# Charge and aromatic packing at a nanobody–nucleotidyltransferase interface

## The site and the starting interface

The target, a polymerase beta nucleotidyltransferase domain-containing protein, poses a mixed chemical problem. Aspartates, which are costly to bury without polar partners, lie beside aromatic and aliphatic side chains that favor greasy neighbors. A binder, here a nanobody (VHH), must accommodate both. All structures and effects on binding below are computational predictions, and none has been measured.

Target sequence, possibly a single domain of the protein: MLKGKSKIEEKITIATDYLKSLGCKEIILFGSLAIGDADEFSDIDLAVSGISPRTYFKTVTEISSKVGCKVDLITMDYISENFREKIRKEGRTLYAK

Starting nanobody: QVQLVESGGGLVQAGGSLRLSCAASGRTDSIKIMGWFRQAPGKEREFVAAIILKYGETYYADSVKGRFTISRDNAKNTVYLQMNSLKPEDTAVYYCAAQLFTWDSRDESEYDYWGQGTQVTVSS

Structure prediction before any mutation:
């Protein structure tokens, strides 16, 4: 594992807590961080469900600043079933209601 | 501010192929989805294909599945639409569009920037 791993896990926790406070029902970490291929400069890729459109569009403009690194946030609602399956297979569930 | 320029349209015989290109310029790092829509005379504009640039995930209208392929070259800020087995029904103005959020790729109202369009005419 690369140095800086504990710092990235702190940022994942900050992102998760923020998204929970917004009422998200499910939060999944995917991409390089979820498969253990990350370094200290990796984006945090998160997929969420149970978020209103208005809240989502506001959140995507704010979340990176709140977390202190680049966060790419997608919603499970409008992606393909194949992509949802990939995210669930390769991802790490951070929160589920 | 994003600008989109389509190219590659033209006249082609039924059964033929064309490849459309859409080059993005300006603040291209803000683009999350690029897609293609088309409008035939007297009809509403309809979704054709889209790609989520970061992840490479693609979406197609049922009418073009198996015949059209969307692809990307992120280094060139360009997407392509390879159109094979063309039919007269594919005749339309084809528009490139860009979405700044990873949202509904099929919903034209979610696209923030649009090209001027390129004509594709498929003769029988």

Numbering is sequential along each chain rather than by an antibody scheme. In the nanobody's CDR1, K32 forms a salt bridge with target D72, close to the like charge of target K70. In CDR2, K54 pairs with target D43, D45 and D72, while Y55, E57 and Y59 cover target F30, D45, I79, S80 and F83. In CDR3, residues F101 to D104 meet a largely hydrophobic surface that includes target Y56, F57, I74 and Y78.

Every edit is to the nanobody. Each variant is built from, and compared with, the current lead, meaning the best design so far.

## CDR2 and the neighboring CDR3 contacts

With I52V, predicted binding weakens sharply. The CDR2 isoleucine only grazes target I79 and F83, and the shorter valine makes no consistent contact. Other contacts also disappear: binder Y59 with target I79, binder T102 with target Y56, and binder D104 with target Y78. This wider loss suggests that I52 helps position the loops.

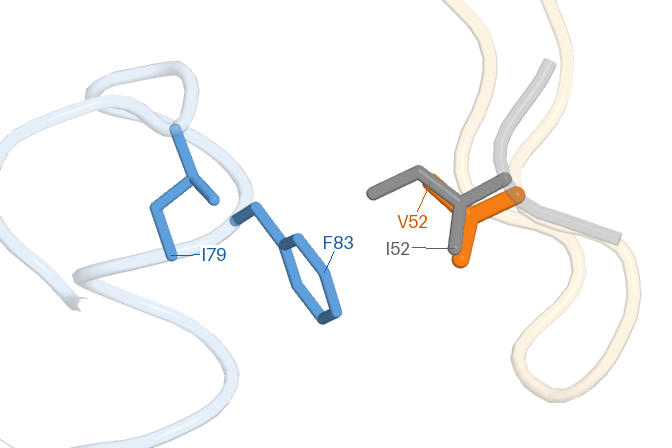
I52V beside target I79 and F83, with the old side chain in gray, the new one in orange and target residues in blue. Dashes in these pictures mark polar contacts in a single prediction; the description keeps to bonds found in a majority of the models.

Under K54L and F101E, the interface is expected to become much weaker, and no reliable binding arrangement emerges. Leucine cannot reproduce the lysine's salt bridges to target D43, D45 and D72, while glutamate puts a charge where phenylalanine rested on target F57 and V60. Either could be responsible.

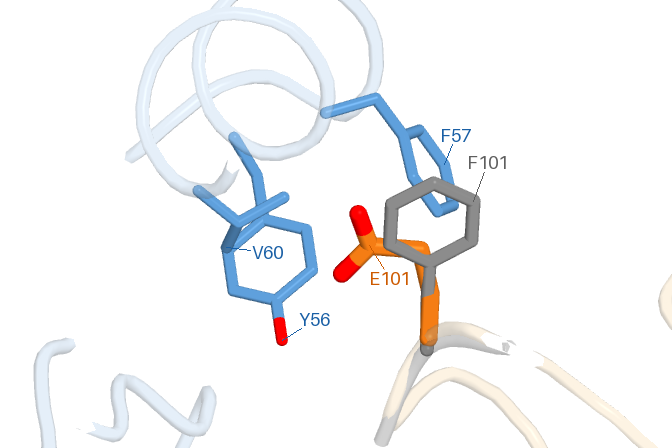
F101E laid onto the earlier design's pose, near target Y56, F57 and V60.

Once Y59S and T102R are introduced, the nanobody is predicted to bind far more weakly. Y59 lay against target I79 and S80, hydrogen-bonding to the S80 backbone; T102 touched target I74 and made a backbone hydrogen bond with target Y56. Neither replacement keeps a stable contact, and a new salt bridge from binder E57 to target K86 evidently does not compensate.

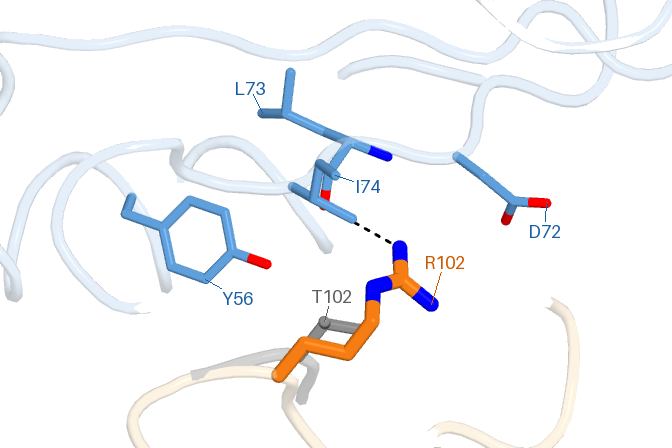
T102R near target Y56, D72, L73 and I74.

With I52E and Y59N, modelled binding falls steeply. The glutamate merely brushes target F83, and the asparagine target S80. Binder E57 again pairs with target K86, but binder T102 loses its bond to target Y56, and binder D104 exchanges packing on target Y78 for a backbone hydrogen bond. Polar side chains may cover this nonpolar patch poorly, though the edits cannot be judged separately.

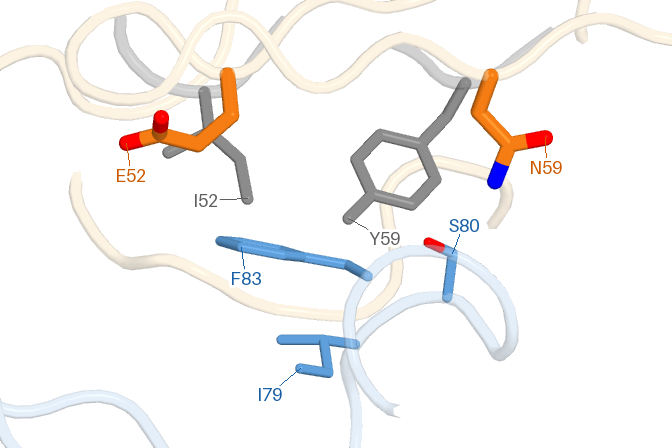
Y59N and I52E near target I79, S80 and F83.

## Binder positions 55 and 104

Under Y55K and D104F, the computed interface becomes much weaker, and the nanobody's placement is uncertain. Y55 packed against target F30, D45 and F83 and hydrogen-bonded to D45, while D104 leaned on target Y78. With both replaced, this variant alone cannot locate the damage.

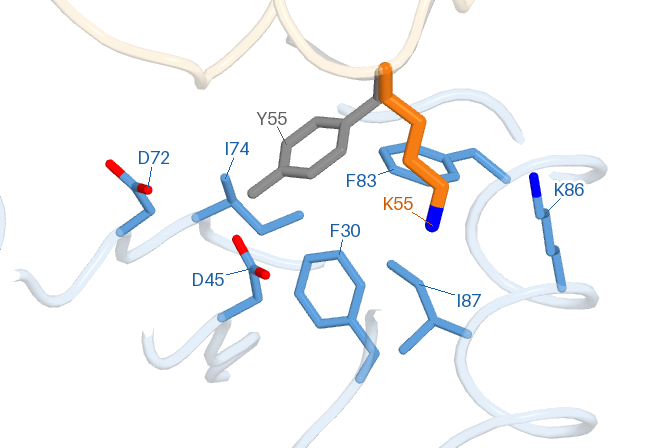
Y55K laid onto the earlier design's pose, among target residues including F30, D45 and F83.

Once D104S is introduced, the nanobody becomes a weaker binder in the prediction. Serine does not maintain the aspartate's contact with target Y78, perhaps because it is too short to reach the ring.

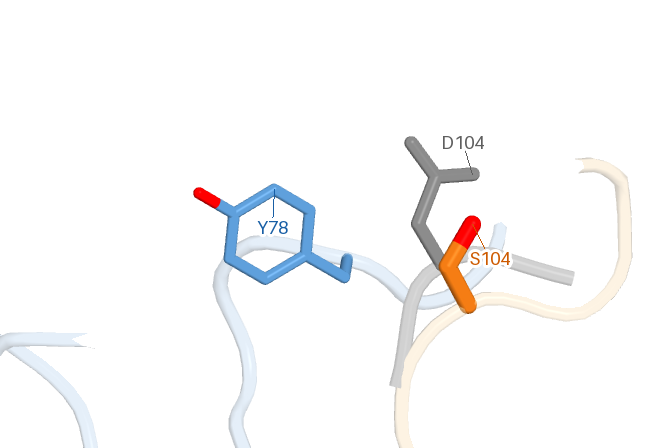
D104S beside target Y78.

With Y55K alone, predicted binding weakens drastically, again without a dependable pose. This edit is therefore sufficient for a loss like that seen with D104F, whose own effect remains unknown. Lysine could in principle pair with target D45, but it offers no flat ring to target F30 and F83.

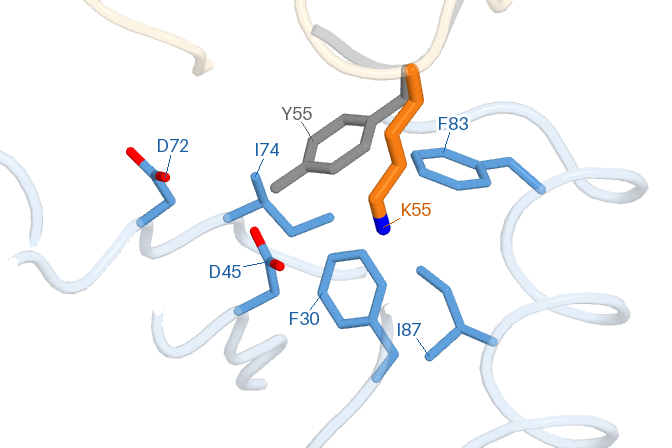
Y55K laid onto the earlier design's pose, near target F30, D45, I74 and F83.

## The CDR3 flanks and the target's F30–F83 patch

Under T102M and E110L, the interface is expected to become stronger. Methionine keeps the backbone hydrogen bond to target Y56 and the packing on I74, and also reaches target D72. Leucine settles against target F57, which the glutamate hardly touched. Binder W103 gains contact with target I51, while binder K54 stops packing on D72 but retains its salt bridges. Better nonpolar coverage is a plausible cause, although neither edit can claim it alone. Both are carried forward in the new lead.

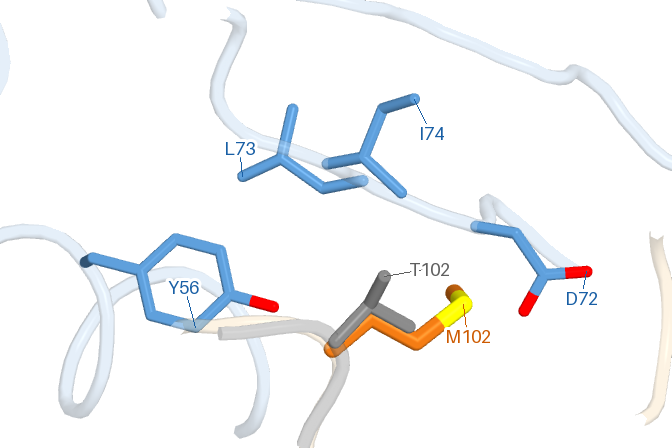
T102M near target Y56, D72, L73 and I74.

Once Y55H and F101L are introduced, the nanobody is modelled as a much weaker binder. Histidine still touches target F30 and F83 but loses D45, and leucine keeps target F57 but not V60. Binder I52 gains packing on F83, whereas binder M102 and W103 lose target D72 and I51, respectively. The missing hydrogen bond to D45 is one candidate explanation.

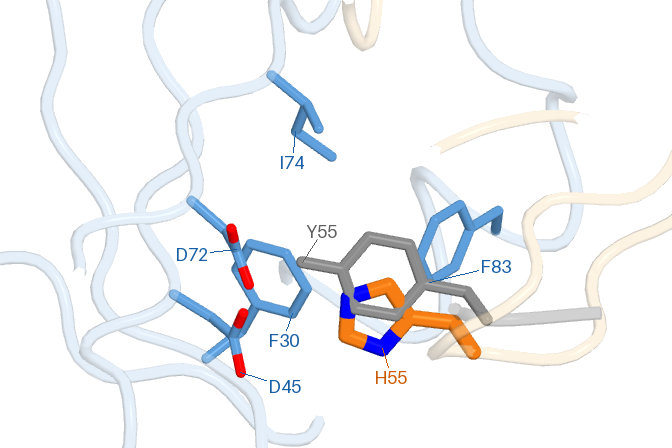
Y55H among target F30, D45, D72, I74 and F83.

With Y55L and E57T, computed binding drops sharply, and no convincing pose is found. Leucine is hydrophobic but cannot donate the tyrosine's hydrogen bond to target D45. The simultaneous replacement of E57, which rested on target F83, may also contribute.

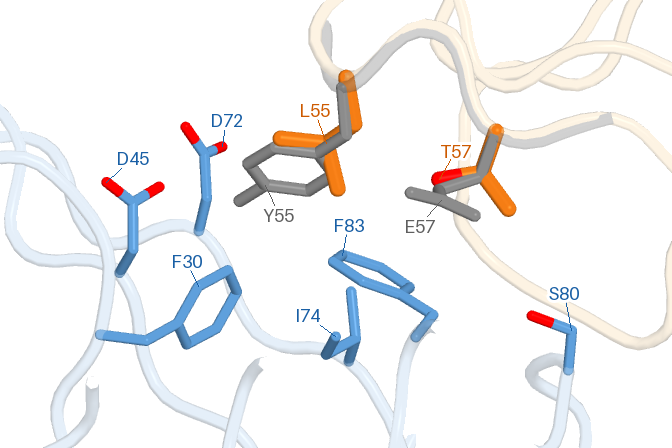
Y55L and E57T laid onto the earlier design's pose, near target F30, D45, S80 and F83.

Under M102Y, the predicted interface becomes neither appreciably stronger nor weaker. Tyrosine preserves the methionine's contacts, adds packing on target L73 and hydrogen-bonds to target D72. Binder K32, however, loses its salt bridge to that aspartate, so the gains and the loss may cancel. The current lead keeps methionine.

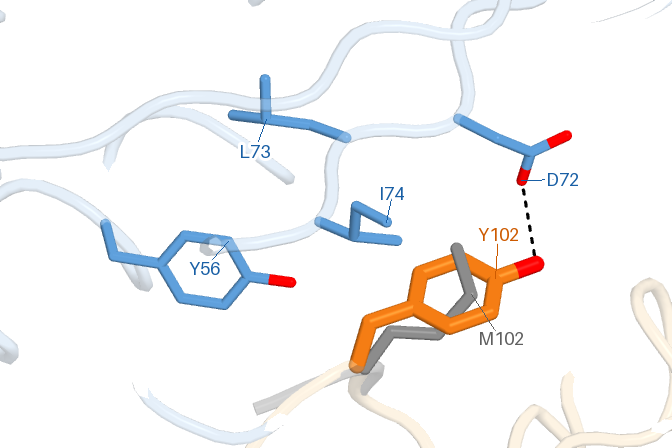
M102Y near target Y56, D72, L73 and I74.

Once Y55Q is introduced, the nanobody is expected to bind far less tightly. Glutamine retains only target F83, giving up F30 and D45. Binder I52 gains packing on F83 and binder E57 a hydrogen bond to target S80, but binder M102 and W103 again lose target D72 and I51. As a single edit, this suggests that a flexible amide cannot replace a hydroxyl held on a rigid ring.

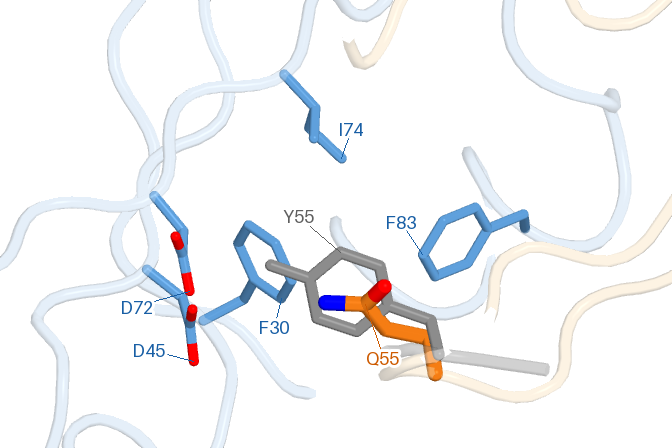
Y55Q among target F30, D45, D72, I74 and F83.

With Y55E and E57K, modelled binding weakens greatly, leaving the pose unresolved. Glutamate would bring a negative charge toward target D45 while removing the ring from between target F30 and F83. That seems ample explanation, but the charge reversal at binder position 57 is not tested separately.

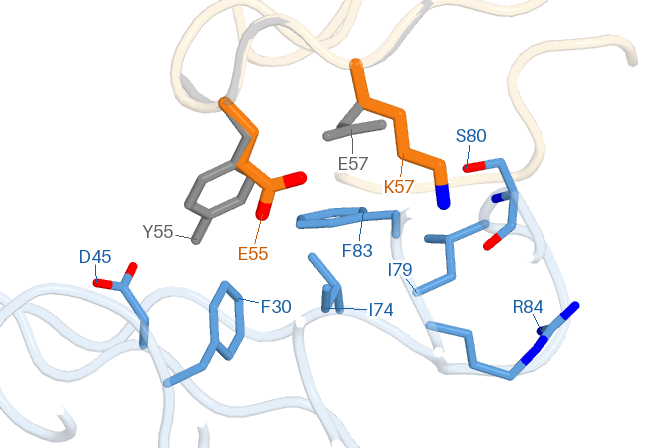
Y55E and E57K laid onto the earlier design's pose, near target F30, D45, S80 and F83.

## The surface around target P53

Under Y55S and W103L, the interface is predicted to become much weaker, with no trustworthy docking arrangement. Both edits remove an aromatic side chain. Besides the tyrosine, the nanobody loses an indole that spanned target I51, P53, Y56, F57, T75 and Y78, a surface probably too broad for leucine.

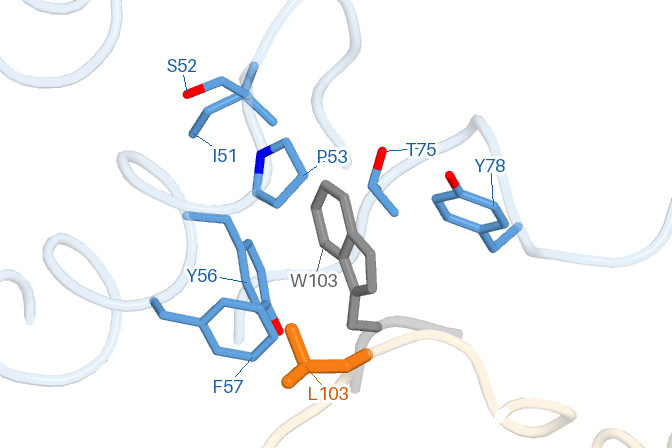
W103L laid onto the earlier design's pose, near target I51, P53, Y56, F57, T75 and Y78.

Once W103N is introduced, the nanobody becomes a far weaker binder by computation. Of the tryptophan's partners, the small, polar asparagine keeps only target F57, and binder L110 loses its own contact with that ring. W103 thus appears both to fill this surface and to support the packing nearby.

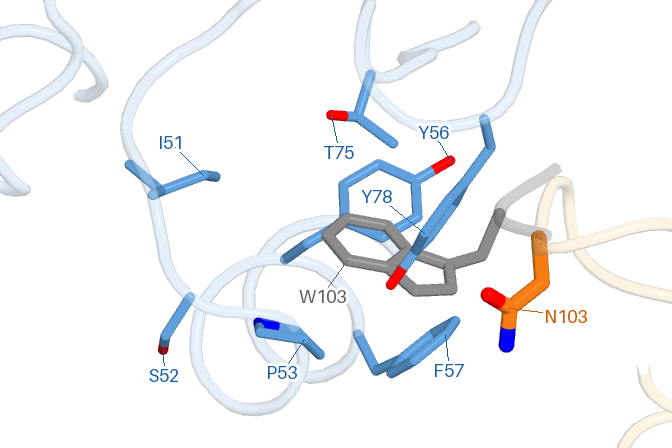
W103N near target I51, P53, Y56, F57, T75 and Y78.

## The target's Y78–S80 loop and its surroundings

With E57D and F101T, predicted binding improves. The shorter aspartate stays against target F83 and adds hydrogen bonds to both the side chain and the backbone of target S80. Threonine keeps contact with target F57 but gives up V60, so an aromatic ring is evidently dispensable at binder position 101. The new hydrogen bonds are a likely source of the gain, though the edits are not separated. Both enter the current lead.

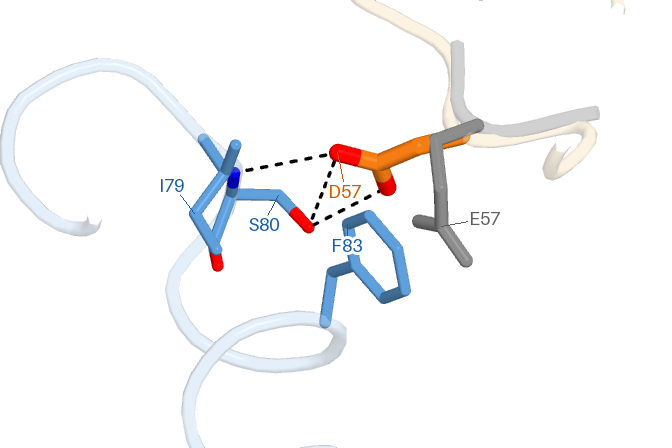
E57D near target I79, S80 and F83.

Under Y59H, the interface is expected to become stronger. In the current lead, the tyrosine packs on target I79 and S80 but no longer makes its original hydrogen bond. Histidine preserves that packing and bonds to the backbone of target Y78, while binder D57 gains packing on S80. The compact ring seems to place a polar atom well without sacrificing coverage, and the edit is carried forward.

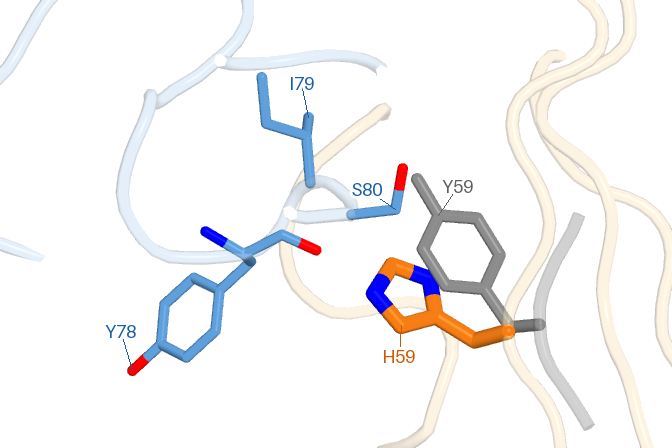
Y59H beside target Y78, I79 and S80.

Once Y55H and D57H are introduced, the nanobody is predicted to be a much weaker binder. H55 packs on target F30, D45 and F83 but lacks the hydrogen bond to D45. H57 rests on target F83 and K86, abandoning S80. Binder H59 also loses its bond to target Y78, although binder I52 gains packing on F83. Packing apparently cannot replace these hydrogen bonds, whichever edit matters more.

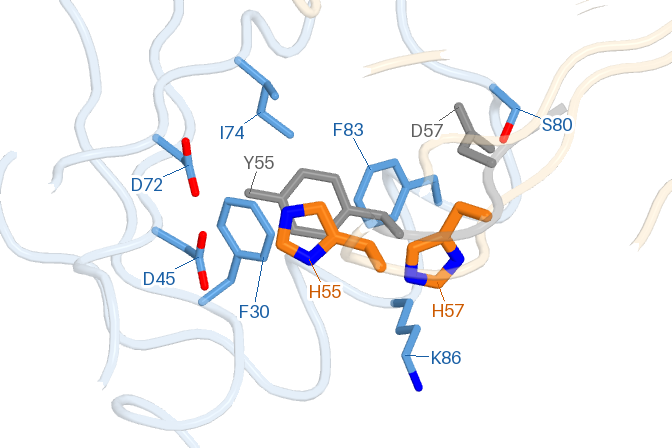
Y55H and D57H near target F30, D45, S80, F83 and K86.

With H59Y and W103I, computed binding weakens sharply. The restored tyrosine bonds to the backbone of target S80 instead of Y78, and binder D57 loses its packing on S80. Isoleucine touches target P53, Y56, F57 and Y78 but misses I51 and T75. Undoing Y59H should itself carry a cost, and the smaller side chain at binder position 103 probably adds to it.

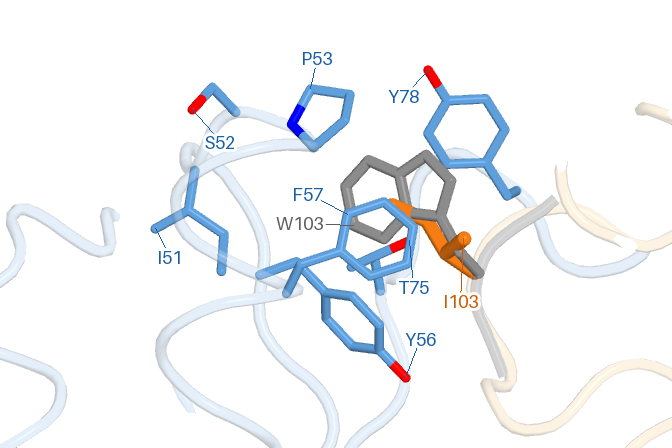
W103I near target I51, P53, Y56, F57, T75 and Y78.

## What the target asks of a binder

The best design overall combines E57D, Y59H, F101T, T102M and E110L. Its interface is confidently modelled, and it is predicted to bind much more strongly than the starting nanobody.

Final sequence: QVQLVESGGGLVQAGGSLRLSCAASGRTDSIKIMGWFRQAPGKEREFVAAIILKYGDTHYADSVKGRFTISRDNAKNTVYLQMNSLKPEDTAVYYCAAQLTMWDSRDESLYDYWGQGTQVTVSS

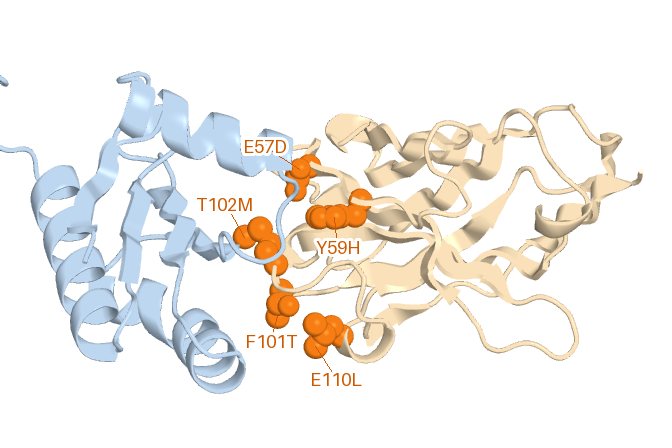
The whole final complex, with the target in pale blue, the binder in pale orange and side chains that differ from the start as orange spheres.

The predictions favor two aromatic anchors on the binder. Y55 supplies a ring for target F30 and F83 together with a hydroxyl for D45, and W103 spreads across the surface around target P53, Y56 and F57. Every variant that replaces either fares much worse. Binder K54 and K32 provide positive charge for the target's aspartates, though neither is tested alone.

Around these anchors, the predictions favor compact hydrogen-bonding side chains facing the target's Y78–S80 loop, namely aspartate at binder position 57 and histidine at 59. Methionine or tyrosine at binder position 102 suits target D72 and I74, while leucine at 110 and threonine at 101 fit against target F57. Of these, only H59 is shown to improve the prediction by itself.

The changes to avoid, on this computed evidence, are replacing either anchor, shortening binder I52 or D104 despite their modest contacts, and, less certainly, removing the ring at binder position 59 or placing a charge at 101 or 102.